The target is a putative short chain dehydrogenase protein from Dothideomycetes.

Target sequence: MLLIDVTQDDTIENAAESVQRSHGKLDILVNNAAIAGMTPPMRQQMQDSFDTNATGPTMVTLAFAPLLRKSSASPRIVNISSGAGSINRRLDPSSPIYKVQEMQYRASKAALNMITACQSVEYAPDGIKVLAYDPGFTVSNLGPYNTAENGAKPASEAVMPLIDVLEGKRDDEDAMFLHNTGSYPW

Starting minibinder: MESSREILKEILEKSLANDISDSDLERLDEAVKKSEEKSKPDSVIAVVVASQDPGRRRLNLFIIPMDR

Predicted structure:
């Protein structure tokens, strides 16, 4: 285990150097550190959300890309995103979360989705697969809505489809923004 | 005792729940180290997670050597 702050570049670079020394490669990178960005005022909510949820995964991936290029085992990056970040779903009144605003969280996850697309184009020549993945509405301490009372599922259920993605079991699908049973529009 | 795949599953599960305490970090880190001593792993997985301690937020990176 290495201490890392996705908002502090020196900690990210130190972690990548440590993995280079200890293992010399990386096969799978999962970017899952996220915040809901609920601390007012709105400017701070926006800045904090983007720094952790979008900029962080960008900087981590830049630092670890050289290690991913050394993999011979179908290297991949999975950015843990959310259906909340889908522009299509934000505008769809039938979405279960249509009435949930959380602009800072949604905008930061939409940015992560664009970053995922950019990473996919950049790293395709290296044979690195890049995906966005929504584990679904999961019981979580991330925010106040993530409760069983609101219909969230246990993390023990959510994790198994994610492991399938990490193991390459869905690699024959054309979609890049996956969830447990299908895909979301961007 | 725990396989590397079982350790990965627990790290991911607790990460998705945003429910990794400092004691979980220590326990899971020790489990990863023991698993690596007992096997010849052929893959390396990095999971960026946030820990949830009362009164503060911390970010951690698990490096999980795995048999595939």
């Amino acid at each position: 285990m290495l201490l890392i702050d996705v908002t502090q570049d020196d900690t990210i670079e130190n972690a990548a150097e440590s993995v280079q020394r200890s293992h010399g490669k990386l096969d799978i990178l999962v970017n899952n550190a996220a915040i809901a960005g609920m601390t007012p005022p709105m400017r701070q909510q926006m800045q904090d959300s983007f720094d952790t949820n979008a900029t962080g995964p960008t900087m981590v991936t830049l630092a670890f890309a050289p290690l991913l290029r050394k993999s011979s085992a179908s290297p991949r990056i999975v950015n843990i995103s959310s259906g909340a970040g889908s522009i299509n779903r934000r505008l769809d009144p039938s979405s279960p979360i249509y009435k949930v605003q959380e602009m800072q969280y949604r905008a930061s996850k939409a940015a992560l989705n664009m970053i995922t697309a950019c990473q996919s184009v950049e790293y395709a020549p290296d044979g690195i697969k890049v995906l966005a993945y929504d584990p679904g509405f999961t019981v979580s301490n991330l925010g106040p809505y993530n409760t069983a009372e609101n219909g969230a599922k246990p993390a023990s259920e959510a994790v198994m489809p994610l492991i399938d993605v990490l193991e390459g079991k869905r690699d024959d699908e054309d979609a890049m923004f996956l969830h447990n049973t299908g895909s979301y529009p961007w | 005792m725990e396989s590397s795949r079982e350790i990965l599953k627990e790290i991911l599960e607790k990460s998705l729940a945003n429910d990794i305490s400092d004691s979980d970090l220590e326990r899971l880190d020790e489990a990863v180290k023991k698993s690596e001593e007992k096997s010849k792993p052929d893959s390396v997985i990095a999971v960026v997670v946030a820990s949830q301690d009362p009164g503060r937020r911390r970010l951690n990176l698990f490096i999980i050597p795995m048999d595939r």

Every structure and binding effect described here comes from computation, not from experiment.

Binder E13 lies against target A155, S156 and V159, and binder N60 against target M1. What happens with E13D and N60Y?

The design scores level with its parent, the starting sequence, which is retained. D13 trades target A155 for a hydrogen bond to the S156 backbone, and Y60 adds target L3. These changes may be minor or may cancel.

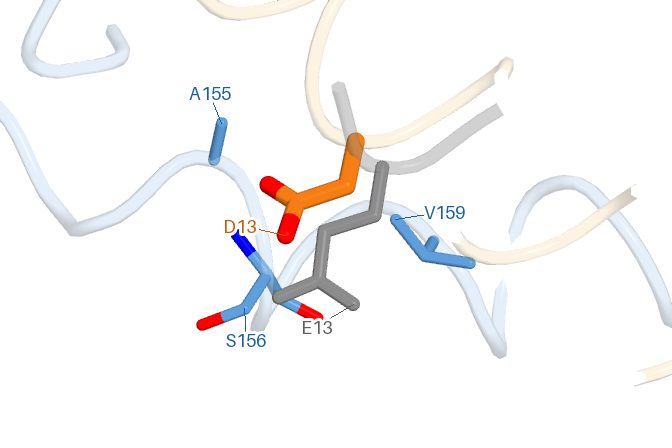
E13D beside target A155, S156 and V159, with the old side chain gray, the new one orange and the target blue. In every panel, a dashed line is a polar contact in that particular model; the text counts only contacts that most of the models share.

Binder E36 hydrogen-bonds to target H23, while binder A46 touches target L26 and pairs its backbone with I28 and V30. How do E36L and A46E fare?

They are predicted to bind far more weakly and are discarded. L36 only grazes target H23; E46 now hydrogen-bonds to it but loses the strand pairing. A charged side chain probably suits this hydrophobic site poorly, though either mutation could contribute.

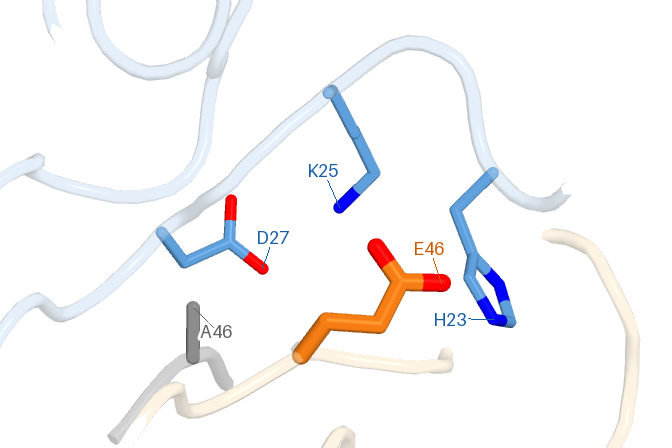
A46E near target H23, K25 and D27, with the old binder overlaid on the new pose.

Binder R57 grazes target T52, and binder L59 contacts target I4, V6 and A33. What follows from R57Y and L59K?

Predicted binding is about the same, so the parent stays. Y57 merely brushes target D5. K59 keeps the backbone pairing with target I4 and still meets V6 and A33, perhaps because lysine's hydrocarbon stem can partly replace leucine.

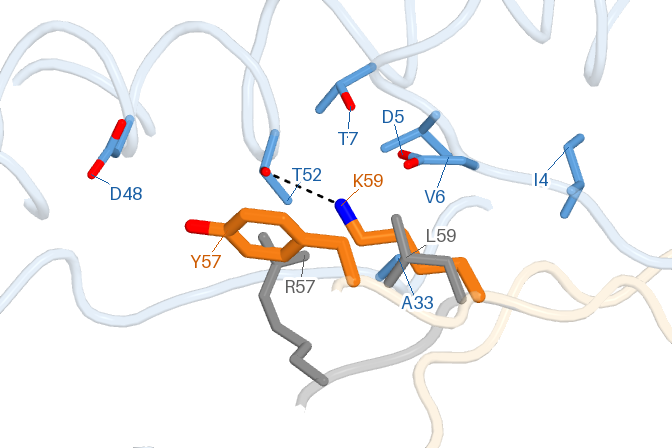
L59K and R57Y with target I4, D5, V6, A33 and T52.

What about I45L and I63A, where the binder's isoleucines rest on target I28 and V19, respectively?

This design comes out behind in the prediction and is dropped. L45 still meets target I28, but A63 loses V19 and only skims H23. The missing hydrophobic bulk at binder position 63 is the likelier cause, although the pair does not isolate it.

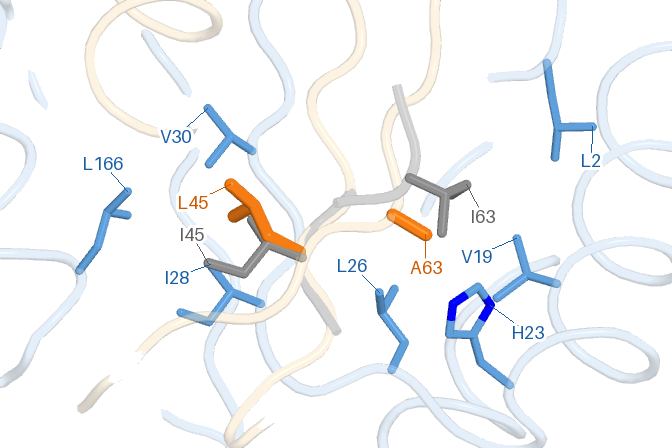
I45L and I63A with target V19, H23 and I28.

Binder L16 nestles among target P135, A158, V159 and L162, and binder A46 pairs with target I28 and V30. What do L16V and A46E do?

They are predicted to diminish binding greatly, and neither is kept. V16 reaches only target P135 and T138, while E46 touches I28 without pairing. Both designs containing A46E lose that pairing, which casts suspicion on glutamate, but the shorter valine may also cost something.

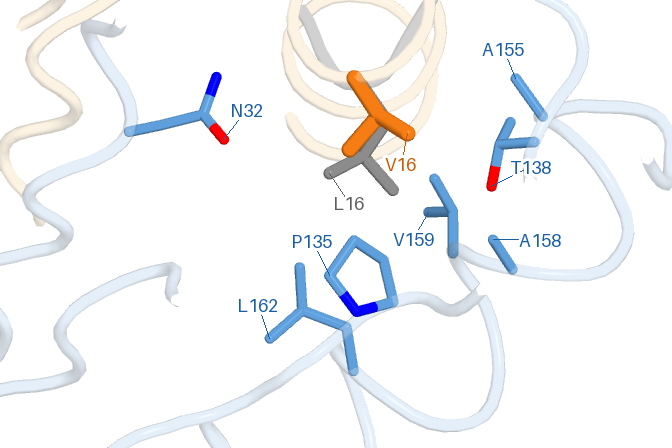
L16V among target P135, T138, A158, V159 and L162.

Binder L25 touches target M1. Binder V44 contacts target H23, K25 and L26 and pairs with D27 and I28. How do L25V and V44P compare?

The prediction hardly moves, and the parent remains. V25 still touches target M1. Proline has no backbone NH to donate, and P44 loses the pairing, but binder I45 now pairs with target D27. That shift may compensate, even though binder A46 also loses its bond to target I28.

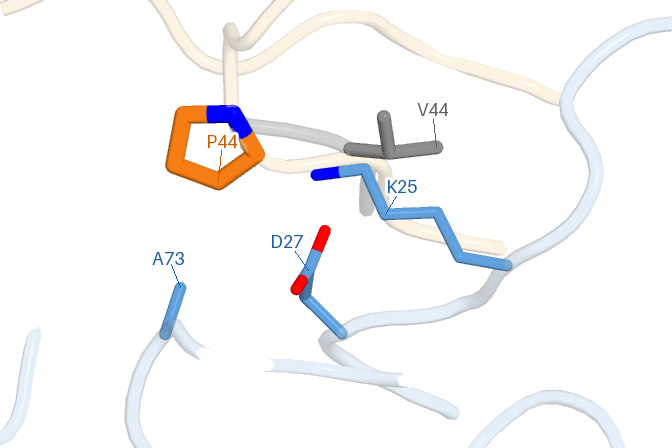
V44P near target K25, D27 and A73, with the old binder superimposed on the new pose.

Binder N18 sits against target N141 and L142, while binder A50 scarcely reaches target A33. What is the effect of N18D and A50L?

The design is predicted to bind more tightly and becomes the parent. D18 adds a hydrogen bond to the backbone of target L142, and L50 settles against target A33. Aspartate may be a better acceptor for this loop, and leucine may fill spare room; their shares cannot be separated.

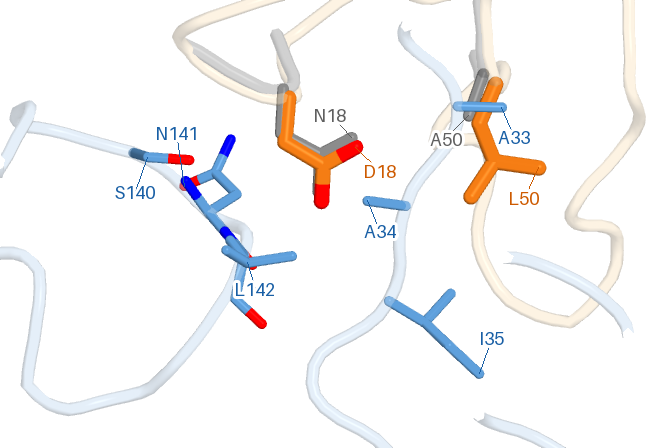
N18D and A50L with target A33, N141 and L142.

Binder L16 occupies the patch formed by target P135, A158, V159 and L162, and binder D19 brushes target N141. Where do L16Q and D19Q lead?

The design scores below the parent and is set aside. Q16 hydrogen-bonds to target N32 and keeps P135 but leaves the other three, while Q19 stays marginal. A polar bond seems a poor trade for leucine's hydrophobic contacts.

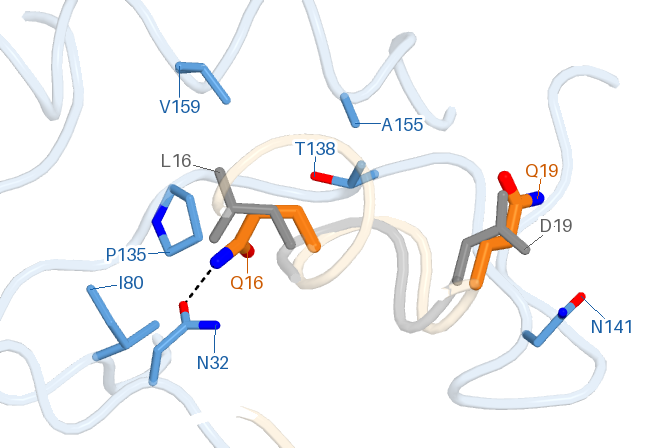
L16Q and D19Q with target N32, P135, N141 and V159.

On the binder's second strand, L59 meets target I4 and V6, and N60 meets target M1. What comes of L59I and N60Y?

The pair is predicted to boost binding and joins N18D and A50L in the new parent. I59 preserves leucine's contacts, and Y60 spans target M1 and L3. Both residues suit strands, which may help. Since N60Y brings no gain alongside E13D, the benefit may depend on isoleucine or on the surrounding sequence.

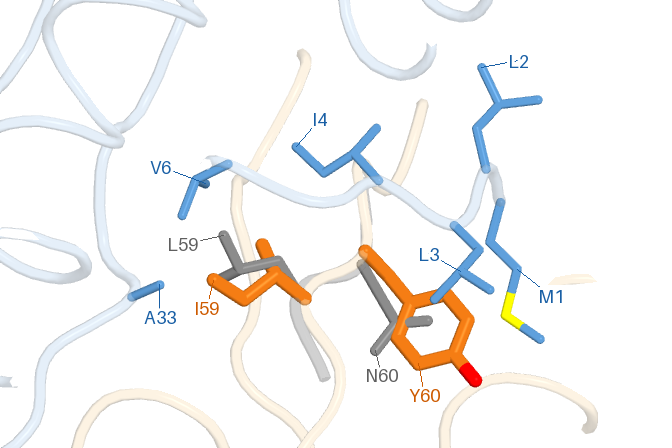
L59I and N60Y with target M1, L3, I4 and V6.

Binder K9 lies across target V159, M160 and I163, and binder L25 touches target M1. Do K9E and L25V change anything?

Predicted binding is essentially unchanged, so neither carries forward. E9 keeps target V159 and I163 but loses M160, and V25 keeps target M1. The charge reversal may be tolerated because this nonpolar patch mostly meets the side chain's stem.

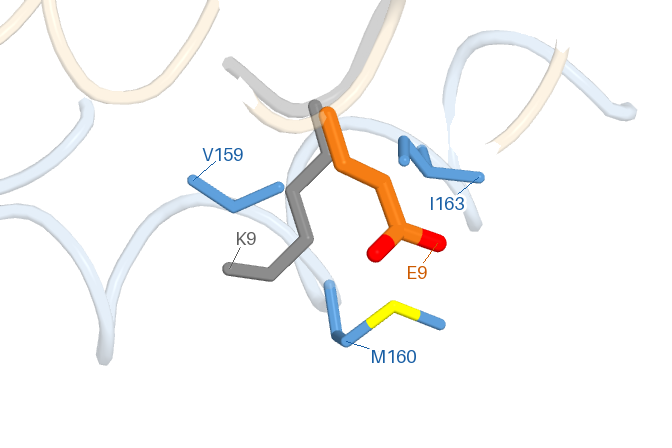
K9E beside target V159, M160 and I163.

Binder R5 forms a salt bridge with target E167, and binder D19 skims target N141. How does a design with R5K and D19K do?

It scores about even with the parent, which stays. K5 maintains the bridge, as another positive residue might be expected to. K19 makes fuller contact with target N141, without evident benefit.

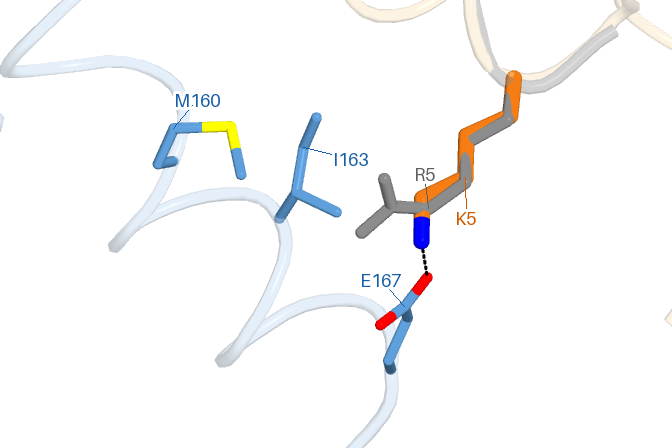
R5K beside target M160, I163 and E167.

What if R5K, at the bridge to target E167, instead accompanies E13D, where glutamate touches target A155, S156 and V159?

The prediction is again a near tie, leaving the parent in place. K5 holds the bridge, and D13 once more exchanges target A155 for a hydrogen bond to the S156 backbone. Both sites appear to accept swaps that preserve charge.

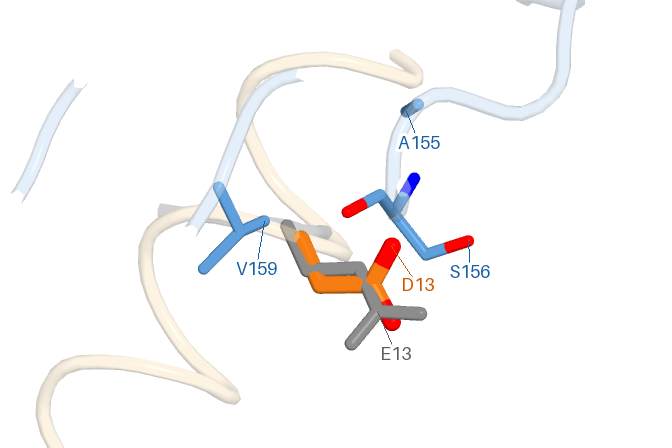
E13D with target A155, S156 and V159.

In the current parent, E36 only grazes target H23, while V44 contacts target H23, K25 and L26. What results from E36I and V44M?

The design is predicted to bind much worse and is rejected. I36 remains peripheral. M44 keeps its backbone pairing but loses target K25 and L26. Because proline is tolerated here, methionine's length may matter more than those lost contacts, and removing binder E36 could also contribute.

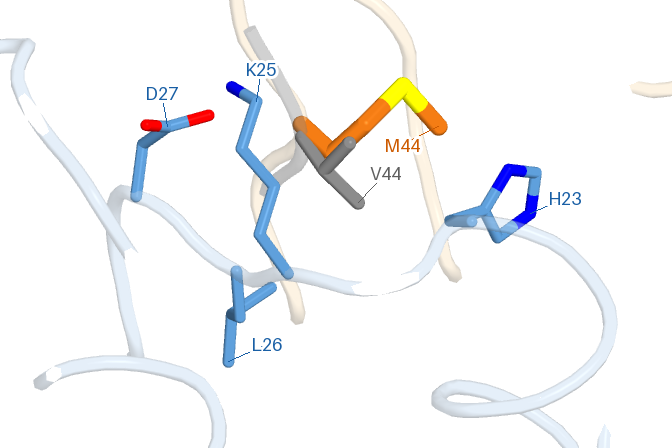
V44M with target H23, K25, L26 and D27.

With binder R5 bridging to target E167 and binder L25 resting on target M1, what do R5K and L25V do together?

They leave predicted binding about where it is and are not adopted. Both contacts persist, suggesting that the smaller side chains do the same jobs.

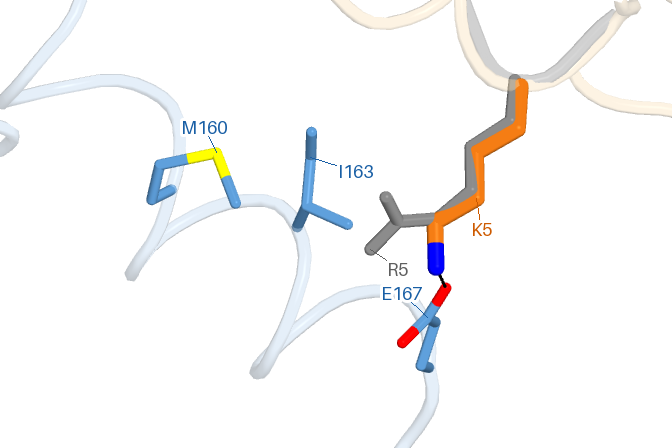
R5K with target M160, I163 and E167.

Binder Y60 covers target M1 and L3, and binder L61 lies against target L2 and F64. How do Y60K and L61F turn out?

They score far below the parent, which is retained. K60 still meets target M1 and L3, and F61 keeps leucine's partners while adding target I4, so these contacts do not explain the drop. Phenylalanine may crowd the site, or lysine may cover it less well than tyrosine.

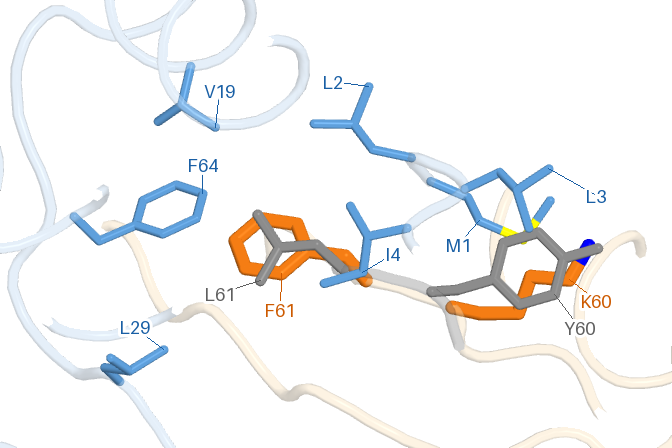
L61F and Y60K with target M1, L2, L3, I4 and F64.

Binder L50 rests on target A33, and binder R57 brushes target I35. What happens with L50Q and R57A?

The design is predicted to bind more weakly and is not kept. Q50 only skims target A33, A34, I35 and T52, and A57 has no lasting contact. Since tyrosine is tolerated in place of R57, losing the hydrophobic leucine seems the likelier cause.

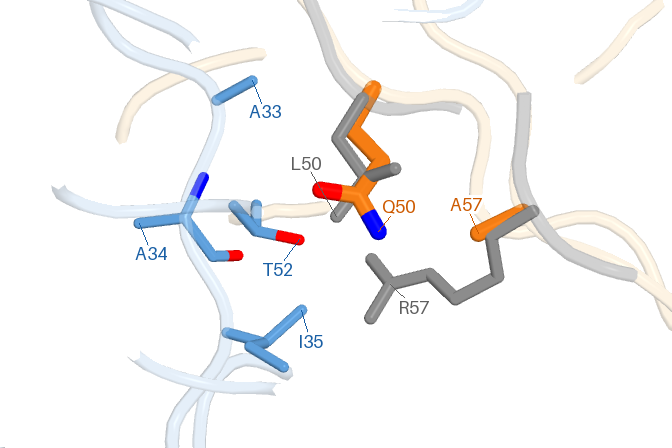
L50Q and R57A with target A33, A34, I35 and T52.

The best design overall in the predictions carries N18D, A50L, L59I and N60Y, and its interface is modelled with confidence: MESSREILKEILEKSLADDISDSDLERLDEAVKKSEEKSKPDSVIAVVVLSQDPGRRRIYLFIIPMDR

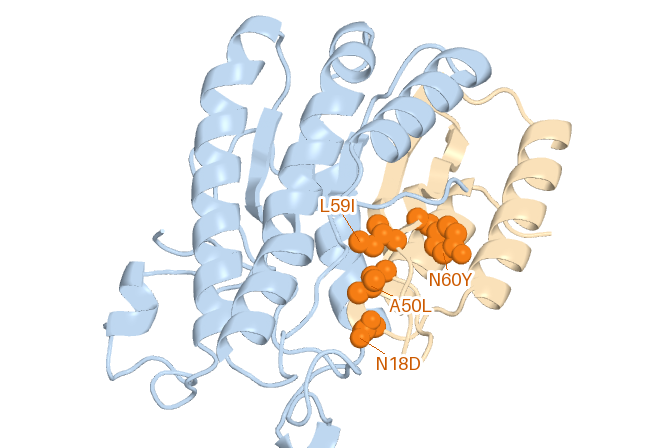
The final complex, with the target pale blue, the binder pale orange and side chains that differ from the start as orange spheres.

The predictions favor a binder that pairs two strands with this target: binder V44, A46 and V48 along target D27 to A33, and binder I59 and L61 along target I4 and L2. On those strands they favor a compact residue at 44, alanine at 46, leucine at 50 and 61, isoleucine at 63, and I59 together with Y60. Elsewhere, they favor binder L16 in the hydrophobic patch around target P135, and binder D18 beside target N141 and L142. Binder positions 5, 9, 13 and 25 appear more forgiving, although only positive residues are tried opposite target E167.

The changes to avoid, each inferred from paired mutations, are glutamate at binder position 46, a smaller or polar residue at 16, glutamine at 50, alanine at 63, and the combinations E36I with V44M and Y60K with L61F.